Mutating an antibody Fv against an archaeal M67 peptidase

The target was an M67 family peptidase, or possibly one domain of it, from a Candidatus Bathyarchaeota archaeon. The site centred on a helix near its N terminus and took in the adjoining loops and strands.

Target sequence: MFVRIRESQIKLLIDEACCRNPIEACALLFGESSKDICFVKKVVVTPNILSSAIEFQISPELIVAELKKAETEGLELVGIFHSHPTTPYPSVVDLENMKLWVNVFWLIFSLTEGKIAVHLIRNKVLEEMELEIMS

Starting Fv: VH: EVQLLESGPELVRLGASVKVSCKASGYTYTGLAMYWVKQSHGKSLEWIGYIYPYDGVTSYNQKFKGKATLTVDKSSSTAFMHLNSLTSEDSAVYYCARRDYDSDTSGVMMYWGQGTSVTVSS VL: DIVMTQAAPSVPVTPGESVSISCRSSKSLFPYYGSIQLYWFLQRPGQSPQLLIYRASNRASGVPDRFSGSGSGTAFTLRISKVEAEDVGVYYCMQQQQYPPTFGGGTKLDVK

Structure prediction before any mutation:
């Protein structure tokens, strides 16, 4: 299984990570899932309501509002984006939150490594997924 | 169409405070920040900081911590910058600016207020 | 902080000629997936800055084709082909790769 996203959407996410630095940037990723491919179709940049370089939170009210909008467009929440100052791997806090988000991948951009990694918990195991960036 | 309207010119005394406003119109909600930028006469632009209108979260250039305070009033779609303990070095034009993205291309767009001139007199 | 240097404070030009404006960063601006957080702005006399170029080489909406951006590492260039009288103003580069964002000192385009 791998995640497919457009280059323009990746660049938007990177712009926001750089702009919001040193505070973690975050976004909701909406799209379509099949057995082998998760396709990101819409990126919604969201405020991080914590003033923190090491953790993030998206307003629950905003999440509900955006989920409702996506449903009317035939899209589902497929992923969550956020930035880290250090590595593109989940923190302990991220891992706890990932257990609460069923079938949602986590796309993490590292500001210092300049790299994105994609993670999913499947069968109680953390797995790194492949990222396909399309033009 | 997004427009940013700043408050008018200010003439203020040394040691006083001033509050600059930036009202957004034609604004569609986004999770994006409002930036504040200083331009001293005959000098370059300096980034002051940003505020997220949604929740009021701020970040400041270290150079302006303690000098500038950013706030927002969501009901009026207005961002504010408060400058305290004014000195002659605070005399400048102050801009608010907002980044946005084209929904189709994810291309960057930016909108700037007209600038607010602050003059600090002895 | 990353220092952005525009070595030329002013560049004279005749309408119809081409000009290049240089900007150097004190640290390399590494591309993140082909994206470099380097921006160009024009401030015409008496006006607010306006965005010309984002991500080092992309023209903002409504910016004429005669403007182009290029560069990598520590060296960046804004090129204006066939300069027009309306191009007068001060050109600023800005980086947003590392906190805090920083601007170059500006280069005035002196159209004769």
């Amino acid at each position: 299984m791998f995640v497919r996203i457009r280059e323009s959407q990746i660049k938007l996410l990177i712009d926001e990570a750089c702009c919001r630095n040193p505070i973690e940037a975050c976004a909701l990723l909406f799209g379509e899932s099949s057995k082998d491919i998760c396709f990101v179709k819409k990126v919604v940049v969201t405020p991080n309501i914590l003033s923190s370089a090491i953790e993030f939170q998206i307003s629950p009210e905003l999440i509900v509002a955006e989920l409702k909008k996506a449903e009317t467009e035939g899209l589902e929440l497929v992923g969550i984006f956020h930035s880290h100052p250090t590595t593109p791997y989940p923190s302990v806090v991220d891992l706890e939150n990932m257990k609460l988000w069923v079938n949602v991948f986590w796309l993490i951009f590292s500001l210092t490594e300049g790299k994105i990694a994609v993670h999913l918990i499947r069968n109680k195991v953390l797995e790194e997924m492949e990222l396909e960036i399309m033009s | 169409e997004v427009q940013l309207l700043e408050s008018g010119p200010e003439l203020v005394r040394l040691g006083a405070s001033v509050k600059v406003s930036c009202k957004a119109s034609g604004y569609t909600y986004t999770g994006l920040a409002m930036y504040w930028v200083k331009q001293s006469h005959g000098k370059s632009l300096e980034w002051i900081g940003y505020i997220y209108p949604y929740d009021g979260v701020t970040s400041y250039n270290q150079k302006f911590k303690g000098k500038a305070t950013l706030t927002v009033d969501k009901s009026s779609s207005t961002a504010f910058m408060h400058l305290n303990s004014l000195t002659s070095e605070d005399s400048a034009v102050y801009y608010c600016a907002r980044r946005d993205y084209d929904s189709d291309t994810s291309g960057v767009m930016m909108y700037w207020g007209q600038g607010t001139s602050v003059t600090v007199s002895s | 902080d990353i220092v952005m240097t525009q070595a030329a404070p002013s560049v004279p030009v005749t309408p119809g000629e081409s000009v290049s404006i240089s900007c150097r960063s004190s640290k390399s601006l590494f591309p993140y997936y082909g994206s470099i957080q380097l921006y160009w702005f024009l401030q015409r006399p008496g006006q607010s800055p306006q965005l010309l170029i984002y991500r080092a080489s992309n023209r903002a909406s409504g910016v004429p084709d005669r403007f182009s951006g290029s560069g990598s590492g520590t060296a960046f260039t804004l090129r204006i082909s066939k300069v027009e009288a309306e191009d007068v103003g001060v050109y600023y580069c800005m980086q947003q790769q590392q906190y805090p964002p920083t601007f170059g000192g500006g280069t005035k385009l002196d159209v004769k």

Numbering is sequential along each chain; binder residues are marked VH or VL, and all others are the target's. Every structure and binding effect here was computed, not measured.

The first mutant was VH V57→Y/R99→I, where the valine had rested on I49 and the arginine on C19. The pair made predicted binding weaker than that of the starting Fv, which remained the incumbent. The tyrosine reached I23 and S51, but the isoleucine only grazed C19, and VH Y54 lost its hydrogen bond to target S59. The losses presumably outweighed the gains.

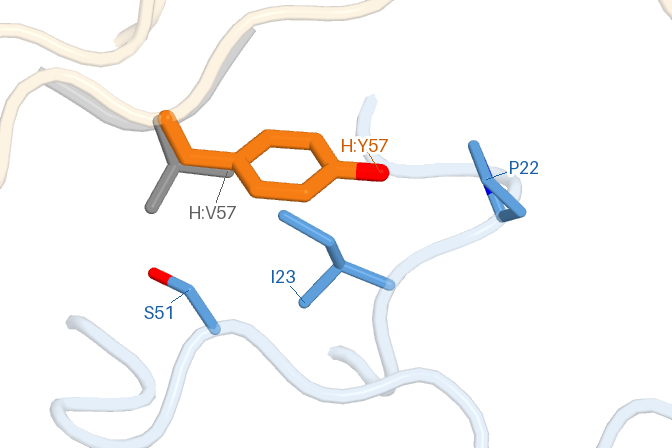
VH V57→Y near P22, I23 and S51, with the old binder laid onto the new pose (old side chain gray, new orange, target blue). In every panel, a dashed line is a polar contact in that particular model; the text follows the consensus of the predictions, so the two can differ.

In VH S59→H with VL Y32→V/Q37→S, the serine had been peripheral. The tyrosine had lain against I14, C18, F109 and G114 and hydrogen-bonded to the L111 backbone, while the glutamine bonded to D15. In the model, this mutant bound far less tightly than the incumbent. The valine kept only I14 and the new serine turned to K11, suggesting that both were too short for the original partners.

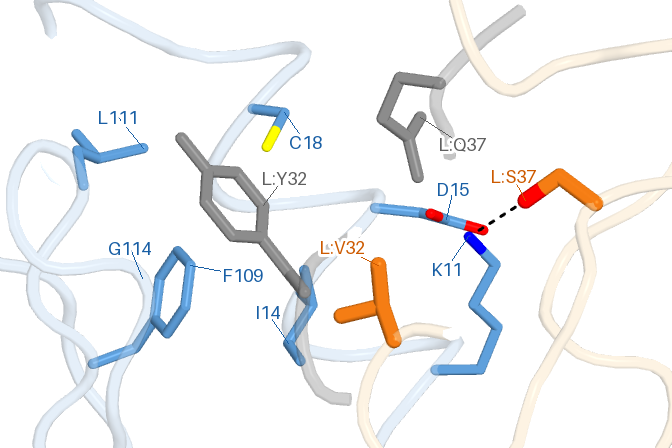
VL Y32→V/Q37→S among K11, I14, D15, C18, F109 and L111.

VH Y52→R/Y54→R replaced one tyrosine bonded to R20 and another touching P47 and target S59. With both arginines, the modelled complex appeared much less stable. No reliable pose emerged, though added positive charge beside R20 was a plausible liability.

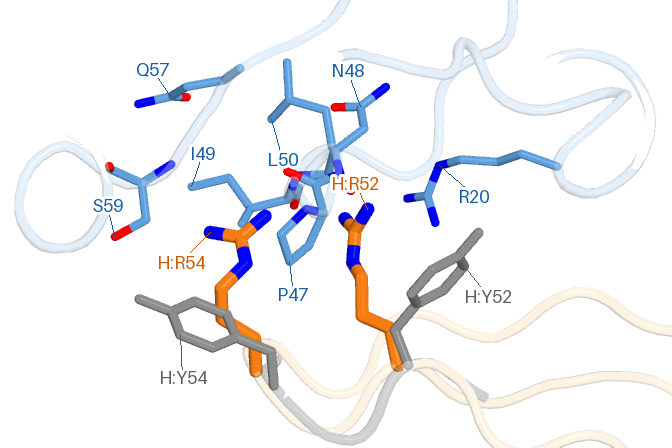
VH Y52→R/Y54→R laid onto the earlier pose, near target R20, P47 and S59.

Next came VH G31→L/Y54→H with VL Y99→N. The glycine had skimmed V45 to P47, the VH tyrosine had met P47 and target S59, and the VL tyrosine had covered N21 and P22. As modelled, the combination enhanced binding, and it became the incumbent. Leucine and histidine both reached L62, while the asparagine hydrogen-bonded to the backbone of C19 and N21. Either the hydrophobic contact or the amide's fit at the helix end could have helped.

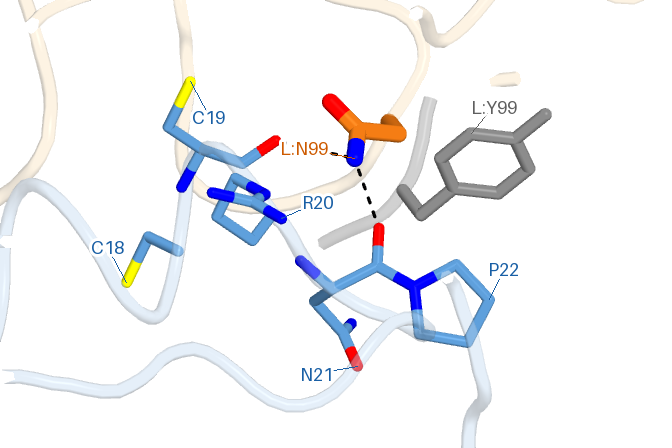
VL Y99→N beside target residues C18 to P22.

VH Y52→N/R99→K altered the tyrosine on R20 and P47, and the arginine, by now salt-bridged to E16. These mutations made predicted binding far weaker. The Fv could not be placed with confidence, so contacts offered no explanation; keeping the positive charge was evidently not enough.

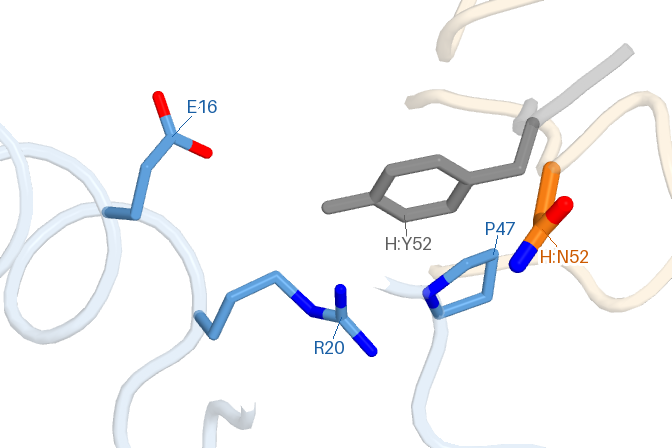
VH Y52→N laid onto the earlier pose, near E16, R20 and P47.

In VH Y35→L/Y52→F/V57→S, the tyrosines had touched C19 and the R20/P47 patch respectively, and the valine had brushed the I49 loop. This mutant was predicted to bind about as tightly as the incumbent and was not kept. The leucine lost C19 and the serine stayed marginal, but phenylalanine still lay against R20 and P47. The ring there probably mattered more than its hydroxyl.

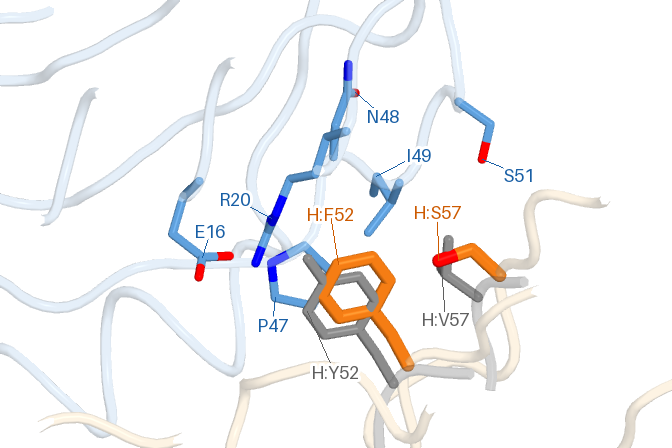
VH Y52→F/V57→S near R20, P47, N48 and S51.

VH Y52→F/R99→L with VL N99→P changed residues that had bonded to R20, E16 and the C19/N21 backbone, respectively. Carrying these, the computed complex appeared far less stable. Phenylalanine kept R20, leucine found no lasting partner, and proline merely leaned on N21. Since phenylalanine had just been tolerated, suspicion fell on the other two, neither of which has a side chain able to hydrogen-bond.

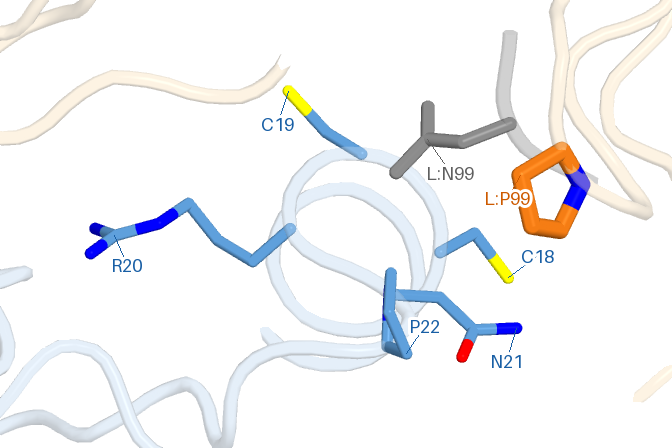
VL N99→P beside C19, N21 and P22.

VL Q97→N/N99→Y shortened a glutamine that scarcely reached C18 and reverted the backbone-bonded asparagine. In the model, this impaired binding. VL N97 made no steady contact, and the tyrosine returned to N21 and P22. With the glutamine so marginal, the likelier cost was trading two hydrogen bonds for packing, even though VH Y50 regained its bond to the R20 backbone.

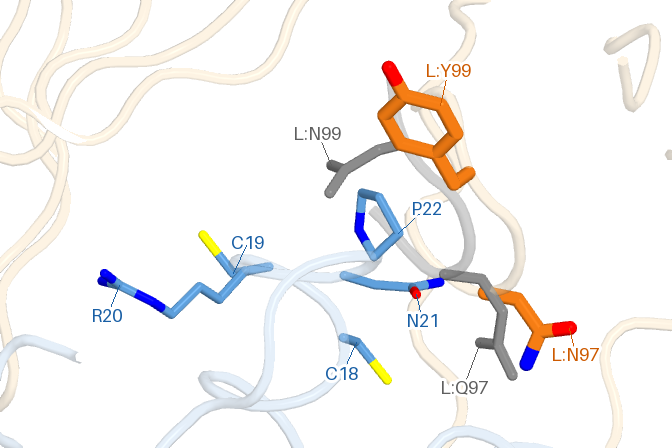
VL Q97→N/N99→Y along target residues C18 to P22.

VH D55→R/V57→L/T105→P replaced an aspartate against P47 and two residues at the fringe, near I49 and S8. The set made predicted binding much weaker and gave no dependable pose. Charge reversal or a proline-constrained CDR-H3 might have been responsible.

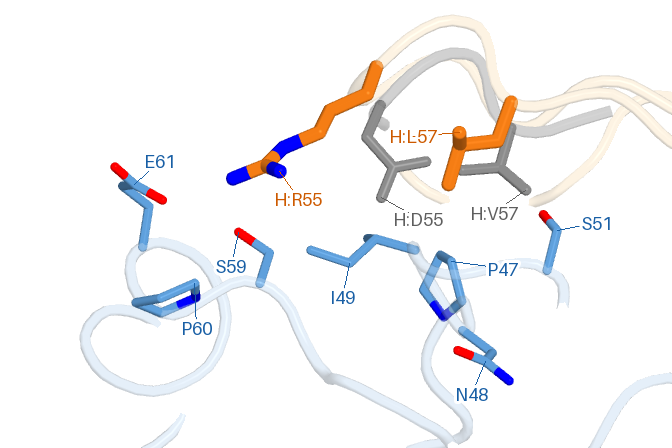
VH D55→R/V57→L laid onto the earlier pose, near P47, I49, S51 and E61.

In VL S35→G/Q96→R, the serine had sat against K11 and the glutamine against C19. This mutant was expected to bind far less tightly than the incumbent. Its placement was uncertain, but glycine may have loosened CDR-L1, or arginine crowded the helix.

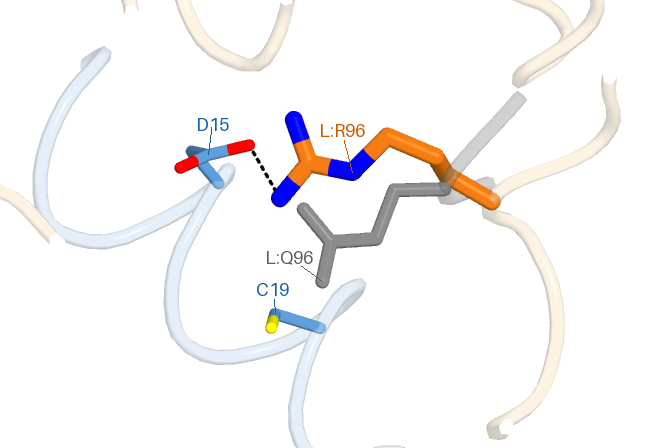
VL Q96→R near D15 and C19.

VH Y35→E/Y50→T with VL R55→Y removed a tyrosine on C19, another grazing C19 and R20, and an arginine that lay along K11 and salt-bridged D15. The resulting complex appeared much less stable in the model. VL Y55 still hydrogen-bonded to D15, but VH E35 had no steady partner, VH T50 hardly reached R20, and the bridge from VH R99 to E16 disappeared. Lost charge pairing at D15 and lost aromatic bulk were both plausible causes.

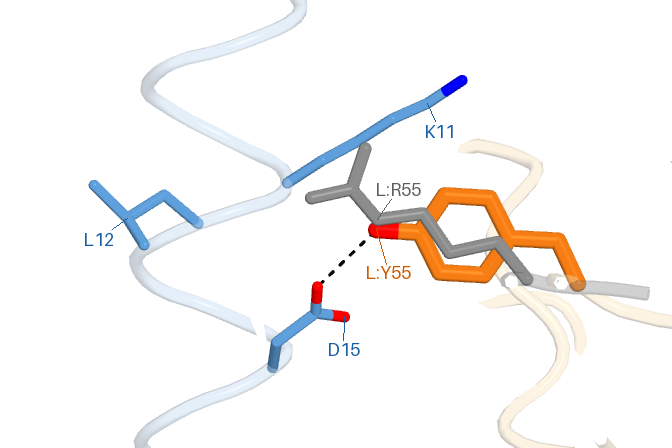
VL R55→Y beside K11, L12 and D15.

VH H54→Y/D55→E with VL Y32→G changed the residues on L62 and P47 and the ring lying between I14 and F109. As modelled, this severely impaired binding, leaving no trustworthy pose. Removing the VL ring seemed the likeliest cause, consistent with the earlier valine mutant, though neither isolated it.

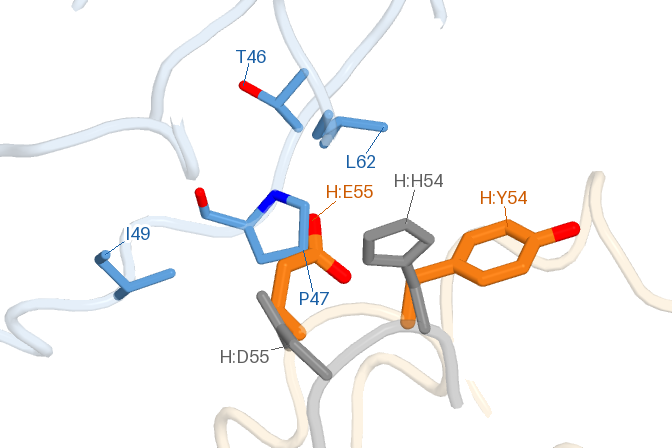
VH H54→Y/D55→E laid onto the earlier pose, near T46, P47, I49 and L62.

In VH Y35→R with VL Y39→I/R55→L, the old residues had respectively touched C19, brushed D15 and salt-bridged D15. The mutations made predicted binding far weaker. No convincing pose was found, but two hydrocarbon side chains would probably have served the D15 carboxylate poorly.

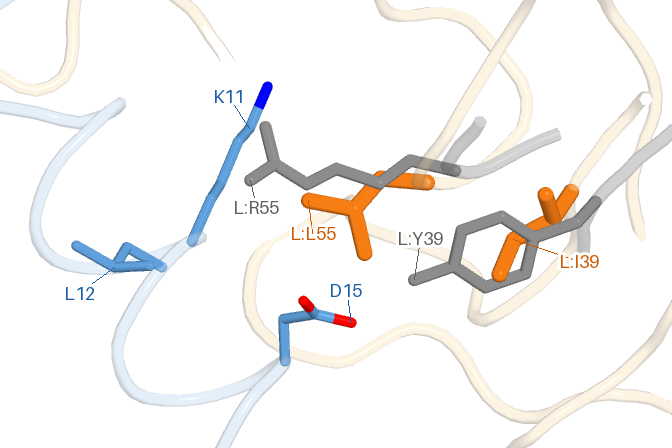
VL Y39→I/R55→L near K11, L12 and D15.

VH Y29→N/D55→T replaced a tyrosine with no steady target contact and the aspartate on P47. This mutant was predicted to bind more tightly than the incumbent and replaced it. The asparagine stayed off the target, and the threonine only skirted P47 and I49. VH Y35 traded C19 for a hydrogen bond to R20, while VH R99 and VH Y101 both lost their bonds to E16. These contacts did not readily explain the gain.

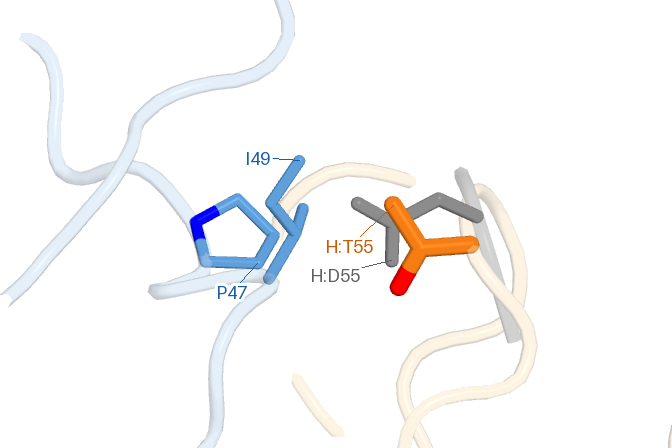
VH D55→T near P47 and I49.

That mutant was the best overall, carrying VH Y29→N/G31→L/Y54→H/D55→T and VL Y99→N. Its interface was confidently modelled, and its predicted binding was far better than the starting Fv's.

Final Fv: VH: EVQLLESGPELVRLGASVKVSCKASGYTNTLLAMYWVKQSHGKSLEWIGYIYPHTGVTSYNQKFKGKATLTVDKSSSTAFMHLNSLTSEDSAVYYCARRDYDSDTSGVMMYWGQGTSVTVSS VL: DIVMTQAAPSVPVTPGESVSISCRSSKSLFPYYGSIQLYWFLQRPGQSPQLLIYRASNRASGVPDRFSGSGSGTAFTLRISKVEAEDVGVYYCMQQQQNPPTFGGGTKLDVK

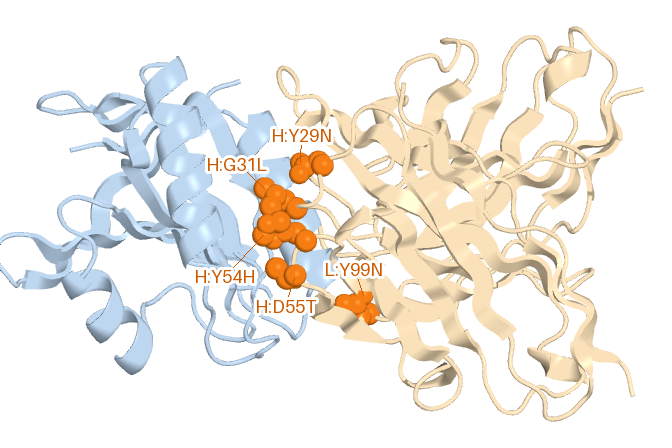
The final complex, with the target pale blue, the binder pale orange and side chains differing from the start as orange spheres.

The predictions favored a binder that flanked the helix with aromatic rings and satisfied its polar groups. VL Y32 and the untested VL Y33 covered the hydrophobic surface around I14 and bonded to target backbone. D15 was paired with a cation at VL R55 and an amide at VL Q37, and the helix end seemed to prefer a small amide at VL 99. VH 52 appeared to need a ring beside R20 and P47, with VH Y35 and VH Y50 also bonding to R20. VH L31 supplied a hydrophobic contact to L62, and VH Y101 covered L12.

Because mutations always came in groups, these assignments remained inferences. The predictions disfavored combinations that shrank VL Y32, removed the charge at VL 55, put arginine into CDR-H2, or replaced VH R99, even though its bridge to E16 appeared dispensable.